Biochemist: A tyrosine sits amid several methionines at this site on a bacterial protein-N(pi)-phosphohistidine--D-fructose phosphotransferase. The target sequence is: MYIVCVAACPTGVAHTYMAAEALEMVGRQRGHEVKVETQGGMGVENEITADDLARAGAVIIAADVAITGKERFDGMMKLECSVADPIKFGEAVFEAIEAEIANG

Our 79-residue minibinder starts as: SEELEEELERFKRFLEKLKDRLSDDYDEVYDELVEAFRAILRDGDDDDDADSFSDDEIEELAERTLRRMARVVERALRN

Computed backbone of the complex, before any changes:
Amino acid sequence: MYIVCVAACPTGVAHTYMAAEALEMVGRQRGHEVKVETQGGMGVENEITADDLARAGAVIIAADVAITGKERFDGMMKLECSVADPIKFGEAVFEAIEAEIANG
Amino acid sequence: SEELEEELERFKRFLEKLKDRLSDDYDEVYDELVEAFRAILRDGDDDDDADSFSDDEIEELAERTLRRMARVVERALRN
Repeated sequence: MYIVCVAACPTGVAHTYMAAEALEMVGRQRGHEVKVETQGGMGVENEITADDLARAGAVIIAADVAITGKERFDGMMKLECSVADPIKFGEAVFEAIEAEIANG
Repeated sequence: SEELEEELERFKRFLEKLKDRLSDDYDEVYDELVEAFRAILRDGDDDDDADSFSDDEIEELAERTLRRMARVVERALRN
């Protein structure tokens, strides 16, 4: 499935990019195609576009702060978690969003 | 405002230091990222359902994270 993600951390620059890499690795291992937008002090990287949203089956927001442009995801199947959760509990994160998708 | 300008300047100095470390101290930053992944994973040890990454996977995550950070820092400074 195509899953789009946003990673954001208020202070630790590395945590944002660590979460992005964990999301990509775990998602790919579970058979998903994953795109991760990062929002940090260095700006927005790998921004989720309207074309991405048209394809996506779900959204994972891994953030310790309010993200920019969260309204883009209104009406979508959505999981919100901490920036560390894709690293500590990546399998559980994907299991949770997969269960939400199965029920929708 | 003066607070915003101070914040932006502090952030720019941080990015310049990070760029220098990523170019001059690559192995140190890599080792720090490996330890950062391991620290986060250890913080989850109290939960039997916490993820377990192999050493090769942790090394790949650290290498990929380092490369992504280098690209993002370069782009941010080029602005």

Structural biologist: Every structure and binding effect here is computed rather than measured. Replaced residues are the binder's, and those they touch are the target's. Each mutant is compared with the parent sequence, the best design so far.

Biochemist: In helix 1, A36 touches M18, F37 touches M18 and I87, and D43 pairs with K88. Any binding penalty from A36L/F37I/D43E?

Structural biologist: Yes, a large predicted penalty. L36 and E43 keep their partners, but I37 misses I87, and the binder's D51 loses its backbone hydrogen bond to K88. Perhaps isoleucine lacks the ring's reach.

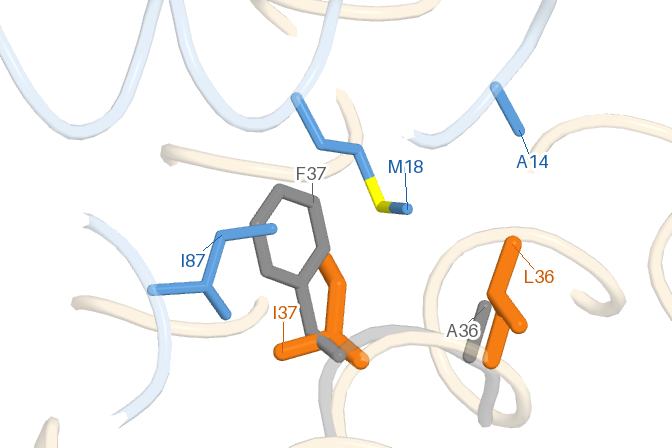
A36L/F37I near target M18 and I87, with old side chains gray, new ones orange and target residues blue. In every panel, a dashed line is a polar contact in that particular model; only those that persist from model to model count as bonds in the text.

Biochemist: Loop residues D47 and A50 lean on F89, and T65 in helix 2 on Y17 and M18. Might you tell me whether D47L/A50M/T65M makes a weaker binder?

Structural biologist: Much weaker, by prediction. No reliable pose emerges, so new contacts are unknown. Methionine may overfill the threonine's space.

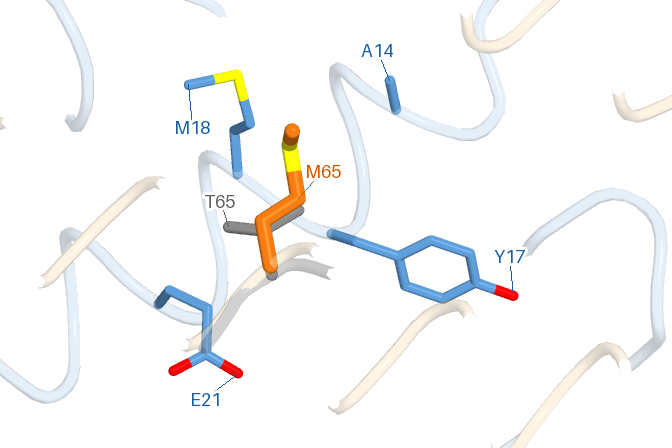
T65M beside target Y17 and M18.

Biochemist: L15 in helix 1 meets M42, while T65 meets Y17 and M18. Would you expect L15I/T65Y to destabilise the complex?

Structural biologist: Yes, severe destabilisation is predicted, with no trustworthy placement. A ring at 65 could crowd the target helix, though L15I may contribute.

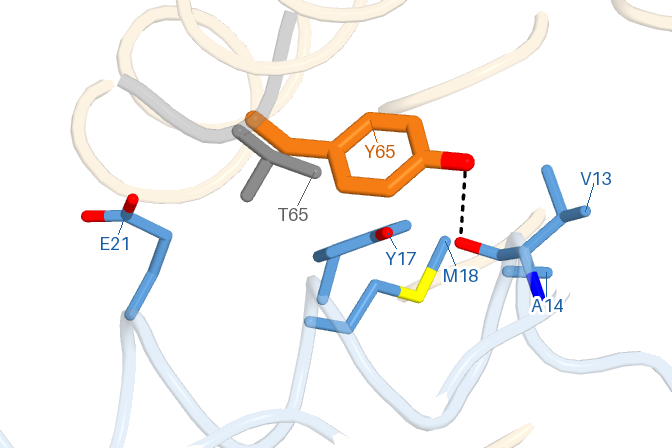
T65Y near target A14, Y17 and M18.

Biochemist: F37 covers M18 and I87. In helix 2, E60 touches M25, and V72 touches Y17, M42 and E45. Does F37A/E60V/V72H improve recognition?

Structural biologist: No, predicted recognition worsens sharply, and the pose is uncertain. Alanine probably leaves a hollow, while histidine brings polarity to a largely greasy patch.

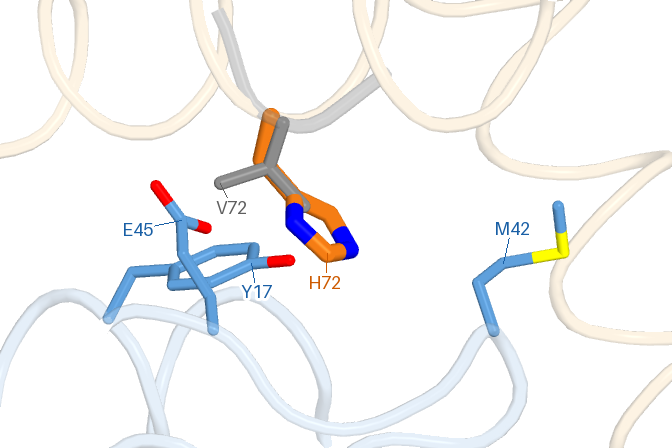
V72H among target Y17, M42 and E45.

Biochemist: F11 in helix 1 rests on G41 and M42, and loop residue F53 on M25 and V26. R68 in helix 2 touches Y17 and A20 and pairs with E21 and E24. Would I regret ordering F11W/F53D/R68K?

Structural biologist: Probably; modelled binding gets far worse, without a credible pose. Lysine preserves the charge, but aspartate against nonpolar side chains is plausibly costly.

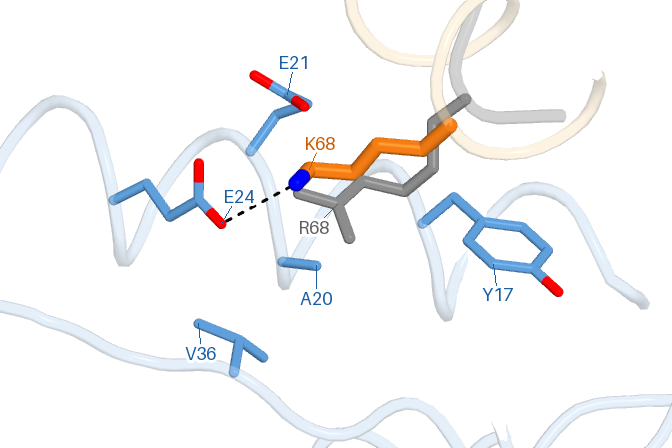
R68K near target Y17, E21 and E24.

Biochemist: D47 touches F89. Along helix 2, R64 forms salt bridges with E21 and E24, and R75 with E45. Any penalty from D47L/R64Y/R75Y?

Structural biologist: A heavy one is predicted, and the binder finds no definite position. Tyrosines cannot form those salt bridges, though their bulk or the loop replacement could equally be responsible.

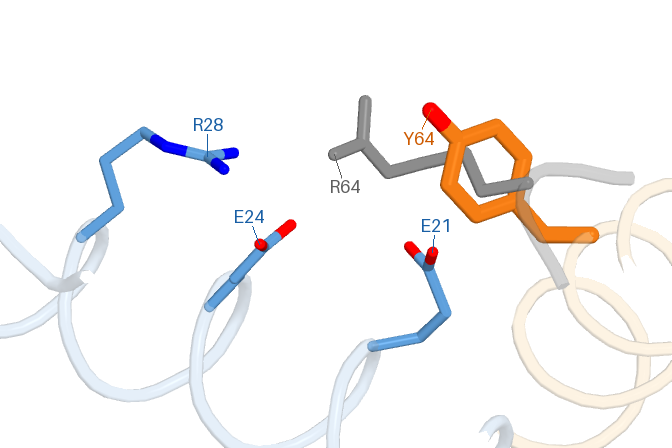
R64Y near target E21, E24 and R28.

Biochemist: F37 contacts M18 and I87, F53 contacts M25 and V26, and L61 in helix 2 contacts E21 and M25. Does F37A/F53L/L61Y weaken binding?

Structural biologist: Greatly, the prediction says, leaving no dependable pose. Removing two rings and adding one elsewhere presumably spoils the hydrophobic fit.

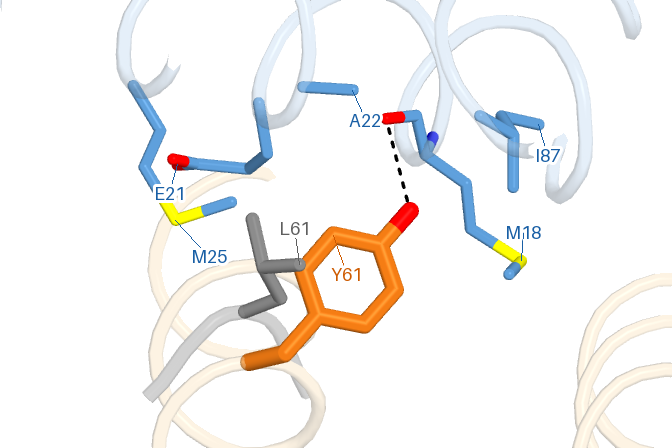
L61Y near target M18, E21 and M25.

Biochemist: E60 lies against M25, and R64 pairs with E21 and E24, close to the like-charged R28. Would E60R/R64M destabilise the complex?

Structural biologist: No, predicted stability stays about the same, and we keep the parent sequence. R60 still touches M25, and M64 touches E21 without salt bridges. Escaping R28's repulsion may offset their loss.

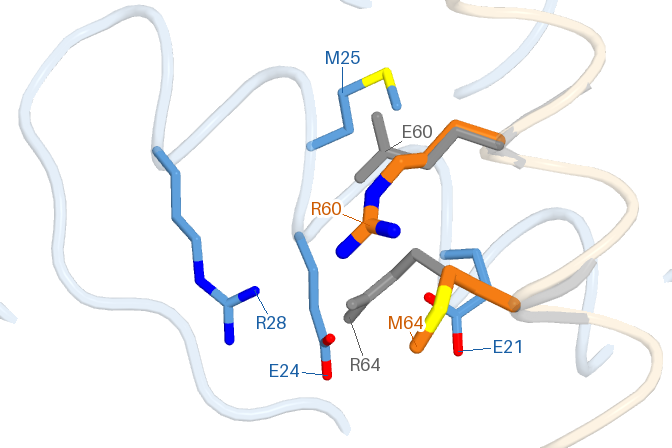
E60R/R64M near target E21, E24, M25 and R28.

Biochemist: L33 in helix 1 touches M18, D47 touches F89, and R68 pairs with E21 and E24. Does L33E/D47E/R68E improve recognition?

Structural biologist: No, it is computed to worsen greatly. The pose shifts: E33 hydrogen-bonds to T11 and the A14 backbone, E47 has no lasting contact, and E68 sits near E21 and E45. Repulsion between those acids is a likely contributor.

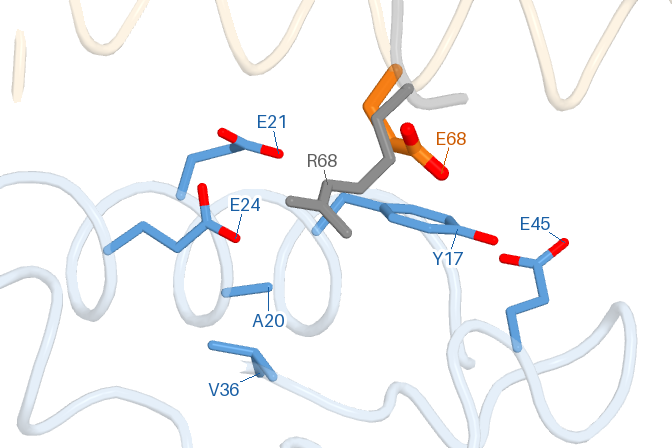
R68E near target E21, E24 and E45.

Biochemist: I40 in helix 1 meets I87 and K88, L61 meets E21 and M25, and R68 bridges E21 and E24. Is I40W/L61N/R68N an order I'd regret?

Structural biologist: Probably; predicted binding falls steeply, with no clear pose. The asparagines give up hydrophobic surface and charge, and tryptophan may not fit.

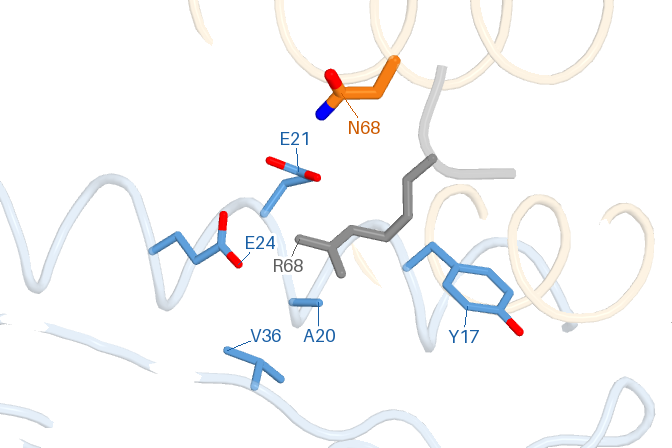
R68N near target Y17, E21 and E24, with the mutant laid onto the earlier design's pose.

Biochemist: F53 covers M25 and V26, while E57 in helix 2 touches M25 and hydrogen-bonds to Q29. Any penalty from F53I/E57R?

Structural biologist: Yes, a clear predicted penalty. I53 makes no persistent contact, R57 keeps only M25, and the binder's loop loses contacts with K88 and F89. The ring may help seat that loop.

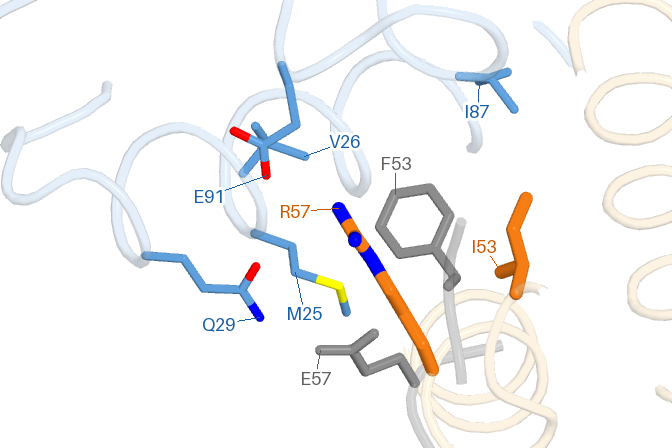
F53I/E57R near target M25, V26 and Q29.

Biochemist: F37 sits against M18 and I87, and A50 against F89. I wonder whether F37V/A50V makes a weaker binder.

Structural biologist: Far weaker in the model, with no convincing placement. Valine may be too short at 37, too bulky at 50, or both.

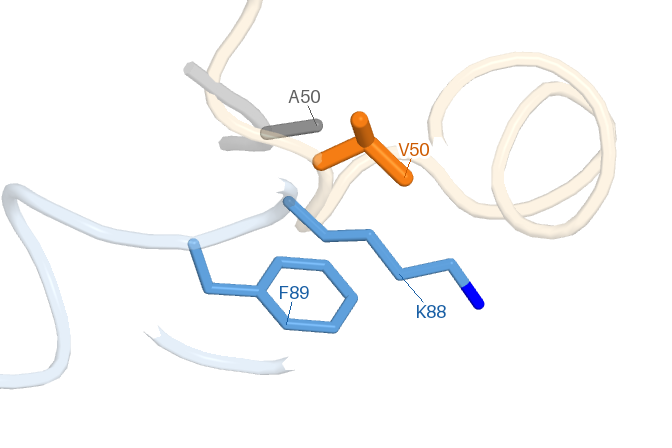
A50V beside target K88 and F89.

Biochemist: F53 touches M25 and V26, R64 pairs with E21 and E24, and T65 touches Y17 and M18. Would you expect F53V/R64K/T65L to destabilise things?

Structural biologist: Yes, a large destabilisation is predicted, and the pose is unresolved. Since methionine seems tolerable at 64, I suspect the lost ring or the enlarged residue at 65.

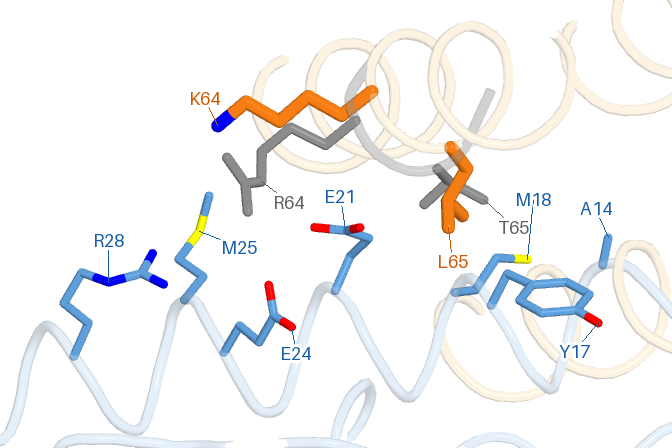
R64K/T65L near target Y17, M18, E21 and E24, with the mutant laid onto the earlier design's pose.

Biochemist: F37 contacts M18 and I87, loop residue S52 has no regular partner, and V72 contacts Y17, M42 and E45. Does F37Y/S52A/V72I improve recognition?

Structural biologist: Yes, predicted recognition improves, and this becomes the parent sequence. Y37 keeps its packing and hydrogen-bonds to the M18 backbone, A52 grazes I87 and K88, and I72 retains valine's partners. The binder's F53 gains A22 and I87, although other loop contacts with K88 and F89 go. The added hydroxyl and fuller packing may both help, but their effects cannot be separated.

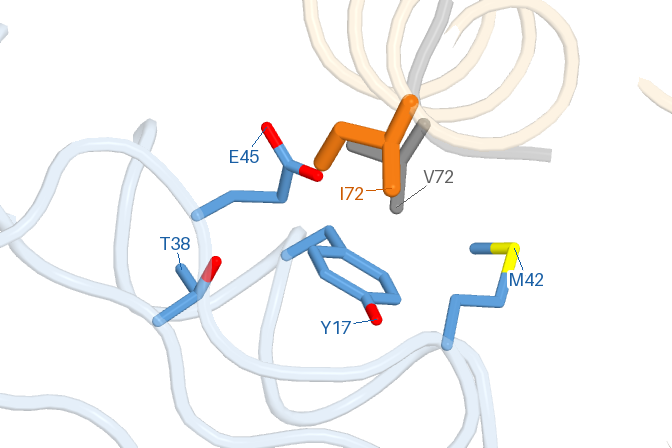
V72I among target Y17, T38, M42 and E45.

Biochemist: F11 rests on G41 and M42, D31 in helix 1 has no lasting contact, and R75 pairs with E45. Would I regret F11L/D31E/R75Q?

Structural biologist: Probably; computed binding gets worse. L11 merely brushes G41, and neither E31 nor Q75 engages the target. The binder's R68 picks up E45 and the V36 backbone, apparently too little to repay the lost ring and salt bridge.

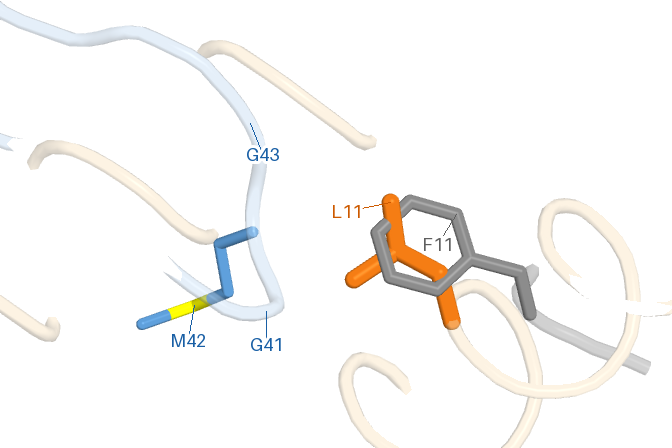
F11L near target G41 and M42.

Biochemist: E57 touches M25 and hydrogen-bonds to Q29, while R68 touches Y17 and pairs with E21 and E24. Any penalty from E57L/R68Y?

Structural biologist: Yes, a severe one is predicted, with no reliable pose. Both charges disappear, probably taking their polar contacts along.

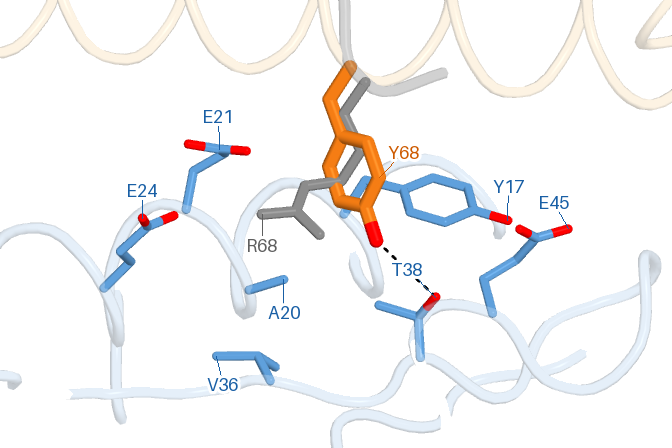
R68Y near target Y17, E21 and E24.

Biochemist: D43 pairs with K88, and T65 lies against Y17 and M18. Might D43W/T65K make a weaker binder?

Structural biologist: Much weaker, by prediction, and its placement is uncertain. Tryptophan forfeits the salt bridge, and lysine is another large residue in what seems a tight space.

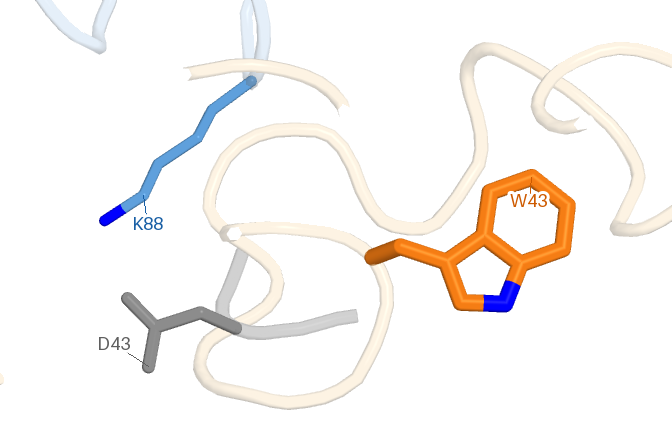
D43W beside target K88, with the mutant laid onto the earlier design's pose.

Biochemist: E57 contacts M25 and Q29, and L61 contacts E21 and M25. Would E57R/L61I destabilise the complex?

Structural biologist: Yes, greatly in the model, leaving no credible pose. Arginine may lose the Q29 hydrogen bond, and isoleucine's branching near the backbone may fit poorly.

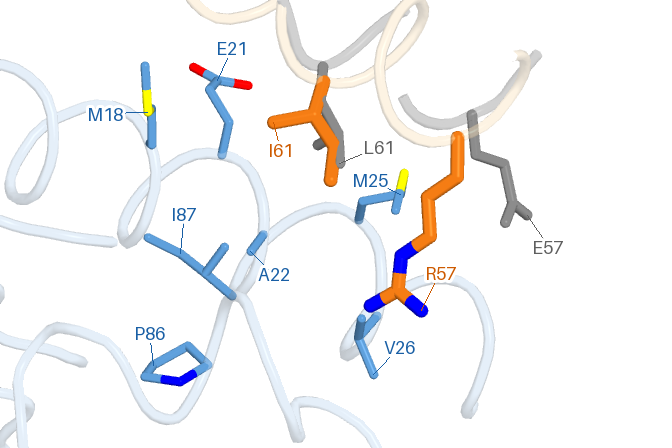
E57R/L61I near target E21, M25 and V26.

Biochemist: Neither D45 in helix 1 nor D48 in the loop touches the target consistently. Does D45A/D48R improve recognition?

Structural biologist: Yes, recognition is predicted to improve, so both replacements are kept. A45 stays out of contact, but R48 hydrogen-bonds to the K88 backbone and lies against F89. The binder's D47 regains F89, while its F53 loses A22. Arginine's reach may anchor the loop, and removing either acid could ease repulsion within that aspartate-rich stretch.

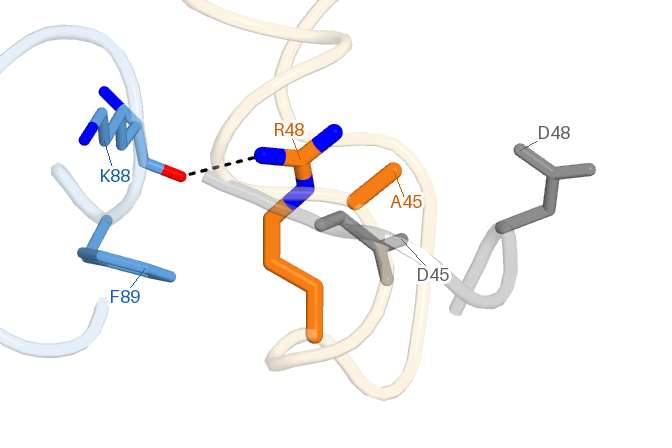
D45A/D48R near target K88 and F89, with the old binder laid onto the new pose.

Biochemist: Which design comes out best overall?

Structural biologist: The one carrying F37Y/D45A/D48R/S52A/V72I, with a confidently modelled interface and better predicted binding than the start: SEELEEELERFKRFLEKLKDRLSDDYDEVYDELVEAYRAILRDGADDRDADAFSDDEIEELAERTLRRMARIVERALRN

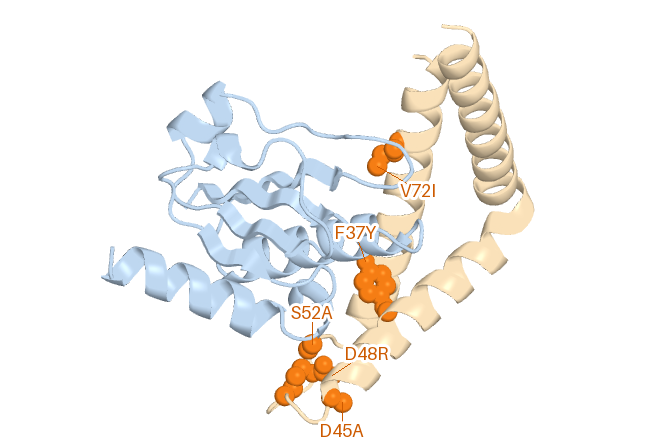
The whole final complex, target pale blue and binder pale orange, with side chains that differ from the start as orange spheres.

Biochemist: So what does this target want?

Structural biologist: The predictions favor hydrophobic cover for its methionines: tyrosine at binder position 37 against M18 and I87, F53 and L61 against M25, and F11 and I72 against M42. Binder position 65 appears to need something small, like threonine.

Around that core, they favor the binder's R68 facing E21 and E24, R75 facing E45, E57 facing Q29, D43 facing K88, and R48 reaching K88 and F89. Binder positions 60 and 64 look more forgiving.

They argue against losing the rings at 37 and 53, enlarging 65, reshaping L61, or replacing R68, particularly with an acid. Since the replacements all come in groups, each single-position preference remains an inference.